The target is the 60S ribosomal protein L38 from Maleae, and the binder is a nanobody (VHH); each is numbered sequentially along the chain shown.

Target sequence: MPKQIHEIKDFLLTARRKDARNVKIKRTKDAVKFKVRCSKYLYTLCVFDSEKADKLKQSLPPGLNVQDL

Starting nanobody sequence: EVQLVESGGGLVQPGGSLRLSCAASDYPDTIALMGWYRQAPGKGREFVAAIYPSGSTYYADSVKGRFTISRDNSKNTVYLQMNSLRAEDTAVYYCAALDAEIGDDPYWGQGTQVTVSS

Structure prediction before any mutation:
Amino acid sequence: MPKQIHEIKDFLLTARRKDARNVKIKRTKDAVKFKVRCSKYLYTLCVFDSEKADKLKQSLPPGLNVQDL
Amino acid sequence: EVQLVESGGGLVQPGGSLRLSCAASDYPDTIALMGWYRQAPGKGREFVAAIYPSGSTYYADSVKGRFTISRDNSKNTVYLQMNSLRAEDTAVYYCAALDAEIGDDPYWGQGTQVTVSS
């Protein structure tokens, strides 16, 4: 089941979990969705500002598989 | 289908205030983010403010300290309180809503004109 994350700091904590496998980033003209796959759930954070999205991507843990689609 | 209707735009003097409203026709629990964009003549649409269902907010640097985004208890109406308005705030203001699961693009309202002029 997908789960929503409603704060950027909580998404970063989720991406740092030991069971986090990968993050997919899907961009459109006006929105960006970050999806982190963990063992049980797929967690989604939505962002309106592409500049904030770029900073968030830079904050992801090293070694985590990131696909920027 | 989410439909968004903005209201509250108008003509205001510099230093004045306006409050915009955005009513959603439906508010499914998959809506992850609502917010405001604006578009000045001859420019691209730019981000203004966003609010999550949790109440967490963030703003473009150009409006921090002057604009406040909020929502009512039903969560289907979002407000933008605009204080200390300046001429550069003149634009069409658009409400936006993004579904976390359905589609990749936001739903948009038709826009409401804000004009800051003497």

Every structure and every change in binding described here comes from computation; none has been measured at the bench.

Trial 1: the A32->G variant, set against the parent sequence (here the starting nanobody), is predicted to be a weaker binder of the target. A32 sits in CDR1, where its small methyl side chain packs on target C46. G32 has no side chain and keeps no steady contact. The binder also shifts in the model: L33 no longer reaches target V47, and the backbone H-bond from D29 to target Q4 disappears, while A100 picks up a backbone H-bond to the same Q4. Losing a small nonpolar contact probably contributes to the drop. The parent sequence keeps A32.

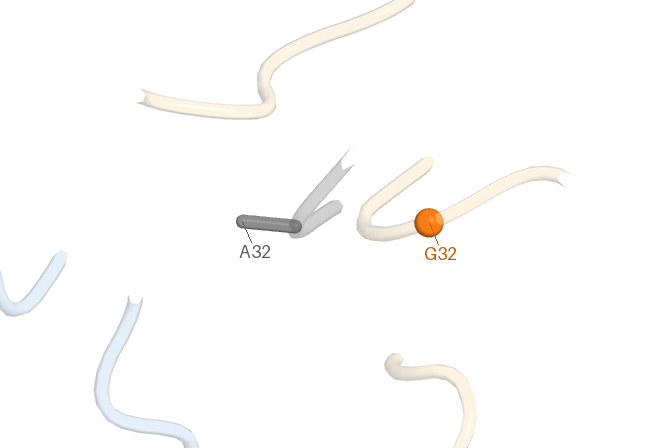
Close-up of A32->G, with the old side chain in gray, the new one in orange and the target in blue; no target residue is close enough to be drawn. Only one of the repeated predictions is pictured each time, with dashes for its possible hydrogen bonds; some don't hold up in repeat predictions, and the text doesn't count them.

Trial 2: grafting Y52->D and E101->M together onto the parent sequence is predicted to loosen its grip on the target severely. Y52, in CDR2, lays its ring against target H6 and L45, and its side chain H-bonds to the backbone of C46. E101, in CDR3, packs on target P2. The model finds no reliable placement for the double mutant, so there are no new contacts to compare. A short, charged aspartate cannot replace the broad aromatic surface of Y52, which is a likely part of the problem, but the pair leaves the share of E101->M unknown. Neither mutation is kept.

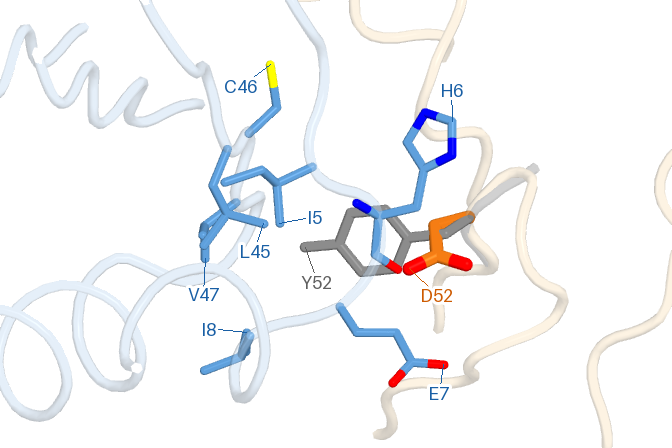
Close-up of Y52->D laid onto the earlier design's pose, with target residues I5, H6, E7, I8, L45, C46 and V47.

Trial 3: the affinity of the S56->M, D105->N variant for the target is estimated to be close to that of the parent sequence. S56, in CDR2, packs on target E7; M56 still does, and its longer side chain also reaches I8. D105, in CDR3, both H-bonds to and packs on target T28, and N105 keeps only the H-bond. Nearby, Y58 gains an H-bond to target D49 while L33 gives up its packing on C46. These small gains and losses may simply offset one another. The parent sequence stays as it is.

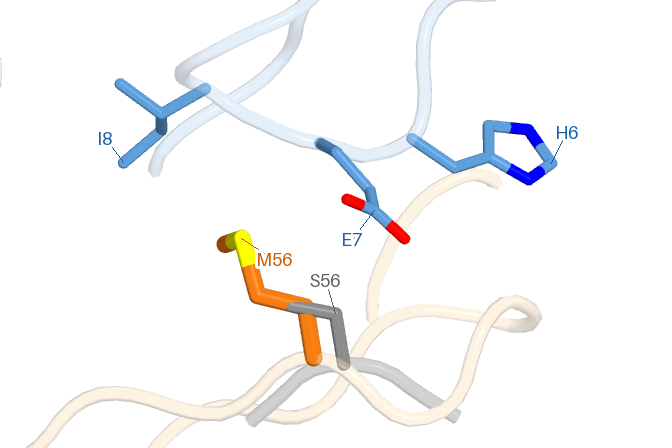
Close-up of S56->M, with target residues H6, E7 and I8.

Trial 4: following P28->T and L98->M, this binder is predicted to bind the target more strongly. L98, in CDR3, lies over the middle of the target surface, packing on A31, K33, C46 and F48. M98 packs on the same four residues, trading a branched side chain for a longer, more flexible one that is still nonpolar. P28, in CDR1, has no steady target contact, and neither does T28. A better fit of methionine in this patch is a reasonable guess, but the contact lists barely change and the two mutations are not separated. Both are carried forward, so the parent sequence now has T28 and M98.

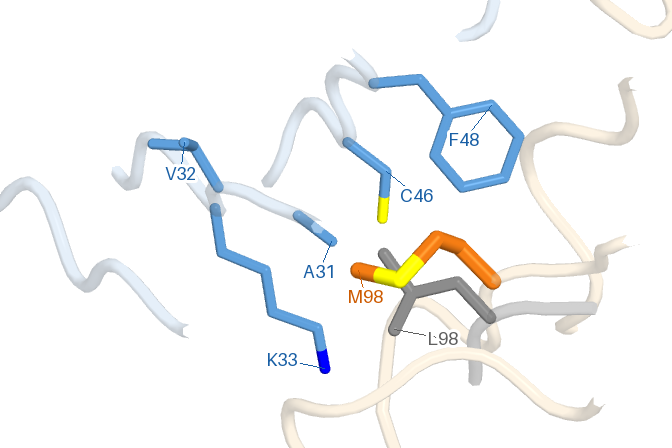
Close-up of L98->M, with target residues A31, V32, K33, C46 and F48.

Trial 5: I102->K appears, in the model, to improve binding to the target. Position 102 is in CDR3, at the edge of the interface, where I102 comes only marginally near target K33. K102 does the same, and the one recorded change elsewhere is that Y52 stops packing on target I8. The contacts therefore do not explain the gain. Attraction to K33 cannot be the reason, since both side chains carry positive charge. The mutation is carried forward, and the parent sequence now combines T28, M98 and K102.

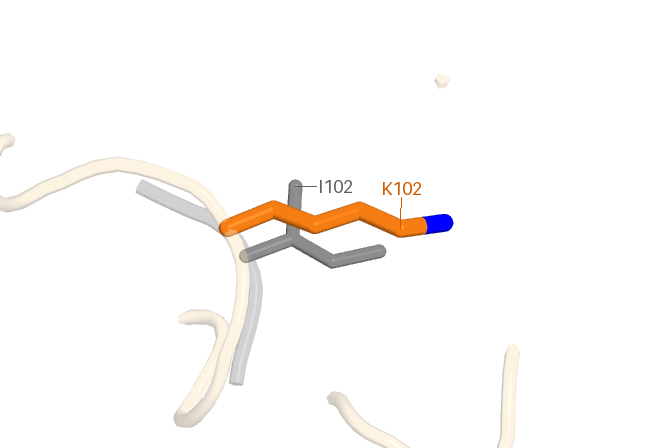
Close-up of I102->K; no target residue is close enough to be drawn.

Trial 6: the A32->G, D105->E variant, set against the parent sequence, is predicted to be an equivalent binder of the target. G32 again gives up the packing on target C46, leaving only marginal contact with Q4 and H6. At position 105, glutamate keeps the acidic charge of aspartate and still packs on target T28, and S54 now packs on E7. On the starting nanobody, A32->G alone is predicted to weaken binding; here, on a changed background and with a partner, no such loss appears, and the contacts do not say why. The parent sequence is unchanged.

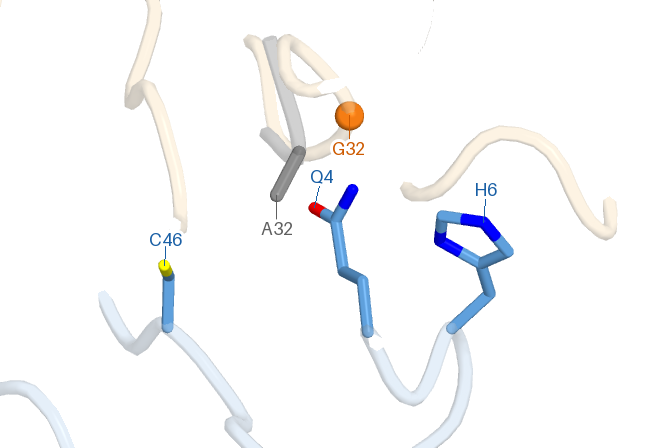
Close-up of A32->G, with target residues Q4, H6 and C46.

Trial 7: grafting I31->K onto the parent sequence is predicted to loosen its grip on the target. I31, in CDR1, is only marginally in touch with target Q4. K31 forms a backbone H-bond to Q4, but D29 loses its own backbone H-bond to that residue and A32 comes away from C46. There are gains too: A50 packs on F48, Y52 on I8 and A100 on T44. The tally is mixed and does not settle the matter, though swapping a nonpolar side chain for a charged one may suit this edge poorly. I31 stays.

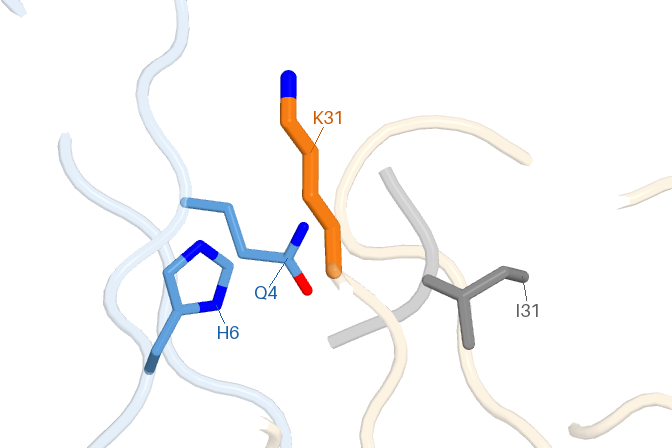
Close-up of I31->K, with the old binder laid onto the new pose and target residues Q4 and H6.

Trial 8: the affinity of the M98->D, D104->G variant for the target is estimated to be far lower than that of the parent sequence. In CDR3, M98 packs on target A31, K33, C46 and F48, while D104 forms a salt bridge with K26. D98 finds a salt bridge of its own with K33 and still touches C46 and F48, but it loses A31. G104 has no side chain with which to hold K26. The likely cost is a charge placed in a largely nonpolar patch, an acid lost opposite a lysine, or both; the pair cannot be divided. The parent sequence keeps M98 and D104.

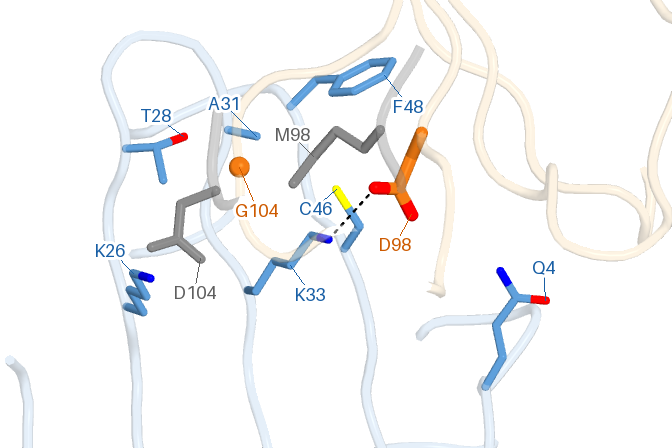
Close-up of M98->D and D104->G, with target residues Q4, K26, T28, A31, K33, C46 and F48.

Trial 9: following Y52->P and S54->G, this binder is predicted to bind the target far more weakly. Both positions are in CDR2. Y52 packs on target H6 and L45 and H-bonds to the backbone of C46, while the S54 side chain H-bonds to the backbone of H6. The model gives no dependable pose for the variant, so what replaces these contacts is unknown. Proline has no aromatic ring or hydroxyl and glycine has no side chain, so neither can make the original side-chain contacts. The parent sequence keeps Y52 and S54.

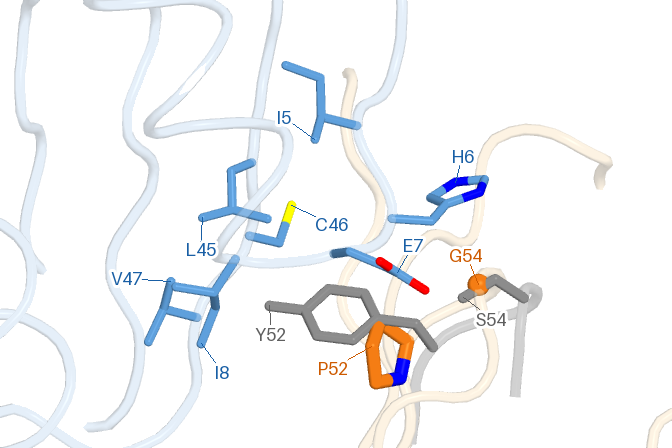
Close-up of Y52->P and S54->G laid onto the earlier design's pose, with target residues I5, H6, E7, I8, L45, C46 and V47.

Trial 10: T30->S and A32->G together appear, by prediction, to have no effect on binding to the target. T30, in CDR1, is marginally close to target Q4, and S30 forms a backbone H-bond to it. G32 loses the packing on C46, as before, and D105 gains an H-bond to T28. The new polar contacts may make up for the lost nonpolar one. Nothing is carried forward.

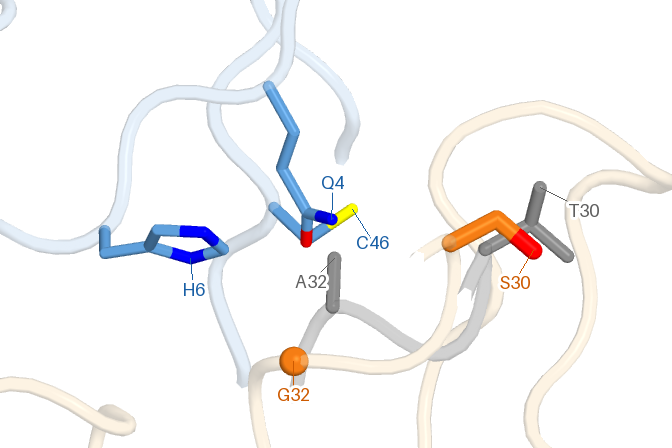
Close-up of A32->G and T30->S, with target residues Q4, H6 and C46.

Trial 11: the G35->Y, P106->A variant, set against the parent sequence, is predicted to be a much weaker binder of the target. G35, in CDR1, sits near target F48 with only slight contact. P106, in CDR3, packs on D30, A31 and F48. The model does not arrive at a trustworthy pose. A bulky tyrosine where glycine had no side chain may crowd the site, and alanine offers less nonpolar surface than proline, but the trial cannot tell these effects apart. G35 and P106 remain.

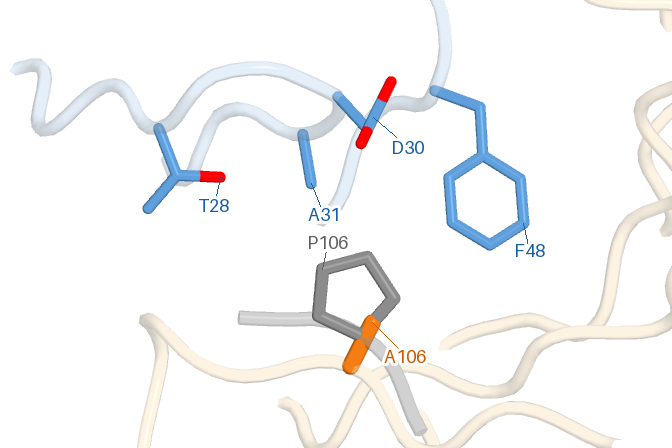
Close-up of P106->A laid onto the earlier design's pose, with target residues T28, D30, A31 and F48.

Trial 12: grafting K102->W and D104->Y onto the parent sequence is predicted to loosen its grip on the target dramatically. W102 gains a great deal of contact, packing on target K24, I25, K26, K35 and L69, where K102 had almost none. Y104, however, is uncharged, and the salt bridge from D104 to K26 is gone. The backbone H-bonds from A100 and G103 to K33 also vanish, although E101 and Y104 form new ones there. The wider contact evidently does not compensate in the prediction, and the lost charge pairing is a plausible reason. The parent sequence keeps K102 and D104.

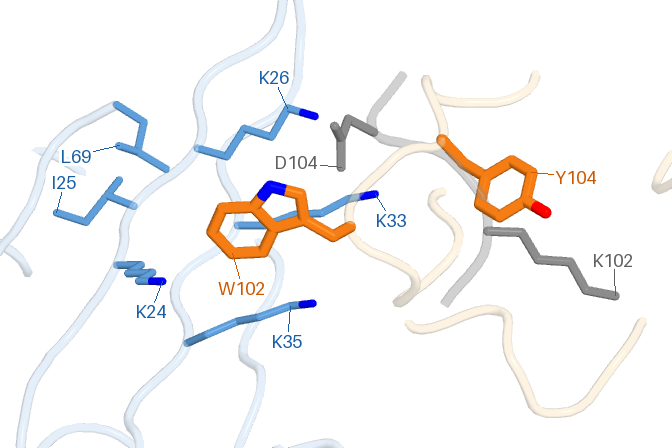
Close-up of K102->W and D104->Y, with the old binder laid onto the new pose and target residues K24, I25, K26, K33, K35 and L69.

Trial 13: the affinity of the Y52->H variant for the target is estimated to be far lower than that of the parent sequence. This time position 52 changes alone, so the predicted loss belongs to it. Y52 packs on target H6 and L45 and H-bonds to the backbone of C46. Histidine is also aromatic and can also H-bond, yet the model cannot place the variant with any confidence. Its smaller, more polar ring may not cover the same surface. Y52 stays.

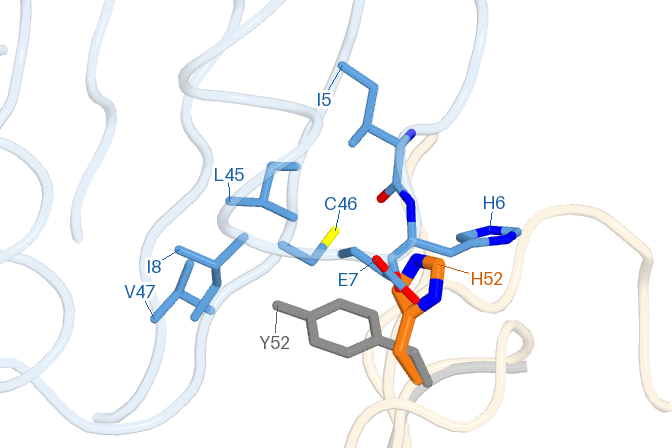
Close-up of Y52->H laid onto the earlier design's pose, with target residues I5, H6, E7, I8, L45, C46 and V47.

Trial 14: following I31->L and A32->S, this binder is predicted to bind the target more weakly. L31 remains only marginally near target Q4, much as I31 does. S32 gives up A32's firm packing on C46 for slight contact with Q4, I5 and C46. Y52 and S54 gain some packing, on E7 and I8 and on H6 respectively, without rescuing the prediction. A polar hydroxyl in place of a methyl group may suit C46 less well, but the two mutations are not separated. The parent sequence keeps I31 and A32.

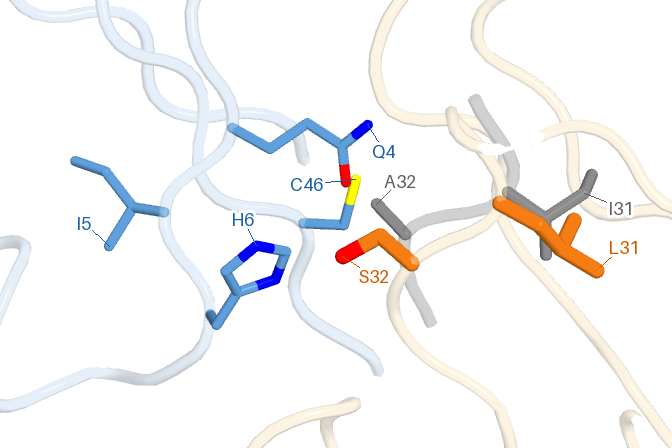
Close-up of A32->S and I31->L, with target residues Q4, I5, H6 and C46.

Trial 15: T30->S, tested by itself, appears to have no effect on binding to the target in the model. Both T30 and S30 come only slightly into contact with target Q4, and no other contact changes. The two side chains are both small and carry a hydroxyl, so a neutral prediction is unsurprising. T30 is retained.

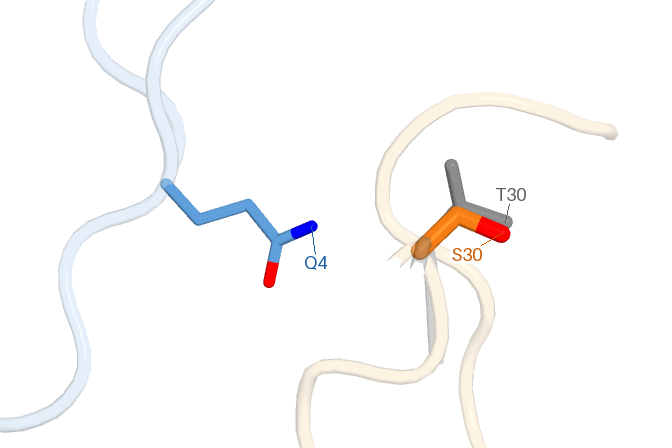
Close-up of T30->S, with target residue Q4.

Trial 16: the Y58->T, G103->Q variant, set against the parent sequence, is predicted to be a far weaker binder of the target. Y58, in CDR2, packs on target I8 and K52, and its side chain H-bonds to the backbone of F48. T58 keeps only the packing on K52. In CDR3, Q103 preserves the backbone H-bond that G103 makes to K33. The loss of tyrosine's large ring and its H-bond is the more visible damage, though a contribution from G103->Q cannot be excluded. Y58 and G103 stay.

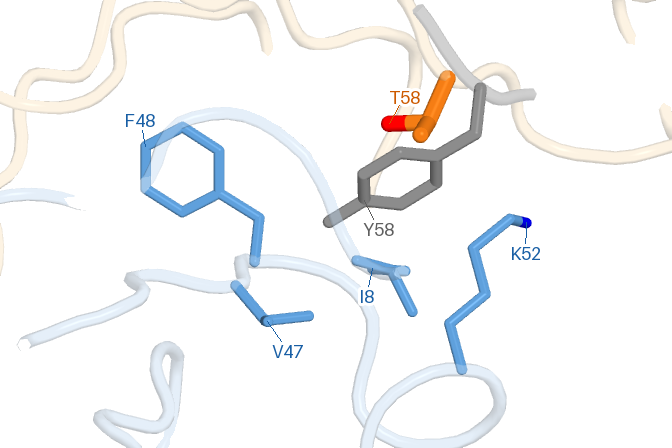
Close-up of Y58->T, with target residues I8, V47, F48 and K52.

Trial 17: grafting L33->V and S56->D onto the parent sequence is predicted to loosen its grip on the target greatly. L33, in CDR1, packs on target C46, V47 and F48; the shorter V33 no longer reaches V47. In CDR2, D56 still packs on target E7 as S56 does, but now sets one negative charge beside another. Y58 also loses its H-bond to the backbone of F48. Repulsion at E7 is a likely contributor, but the trial does not isolate it from the change at position 33. Neither mutation is kept.

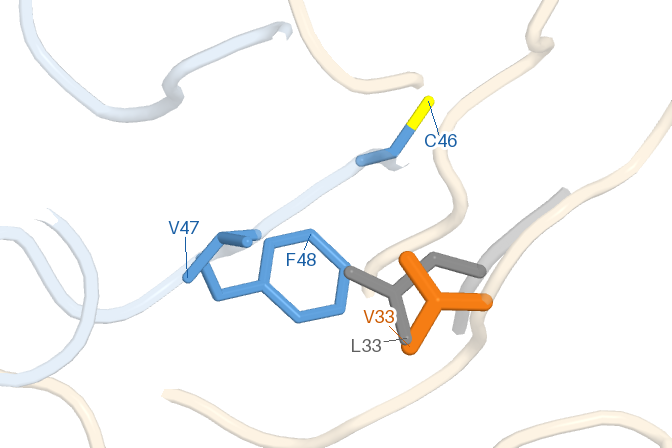
Close-up of L33->V, with target residues C46, V47 and F48.

The best design overall is therefore the parent sequence reached in trial 5, with P28->T, L98->M and I102->K. It is predicted to bind far more strongly than the starting nanobody.

Final nanobody sequence: EVQLVESGGGLVQPGGSLRLSCAASDYTDTIALMGWYRQAPGKGREFVAAIYPSGSTYYADSVKGRFTISRDNSKNTVYLQMNSLRAEDTAVYYCAAMDAEKGDDPYWGQGTQVTVSS

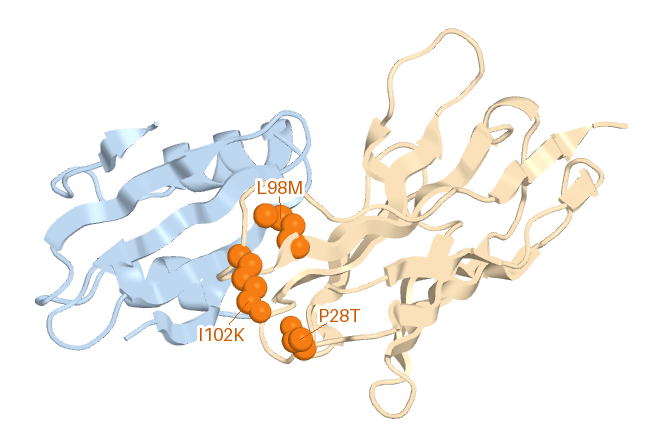
The whole final complex, with the target in pale blue, the binder in pale orange and the side chains that differ from the start as orange spheres.

Taken together, the predictions favor a binder that covers the target's nonpolar patch around A31, C46 and F48 and meets the charges at its rim. At the center, position 98 wants a flexible nonpolar side chain: methionine appears in the improved design, and aspartate in a variant that fares much worse. L33 and P106 add nonpolar packing here and are best left alone, although each was changed only alongside another residue.

Tyrosine at position 52 has the clearest support. Aspartate, proline and histidine all come with large predicted losses, and histidine does so alone. Y58 probably matters in a similar way, combining ring packing with an H-bond to the backbone of F48. An acid at position 104 suits target K26; both variants without it fare far worse, each with a second mutation present. Near E7, an added negative charge at position 56 is best avoided, while methionine seems tolerable.

The CDR1 edge is less clear. Serine is neutral at position 30, I31 is safer kept, and glycine at position 32 is harmful on the starting nanobody but neutral in two later pairs. Lysine at position 102 helps for reasons the contacts do not show. Added contact alone is no guide, as the tryptophan variant at that position illustrates: new packing is worth seeking only when the existing charge pairs and H-bonds survive it.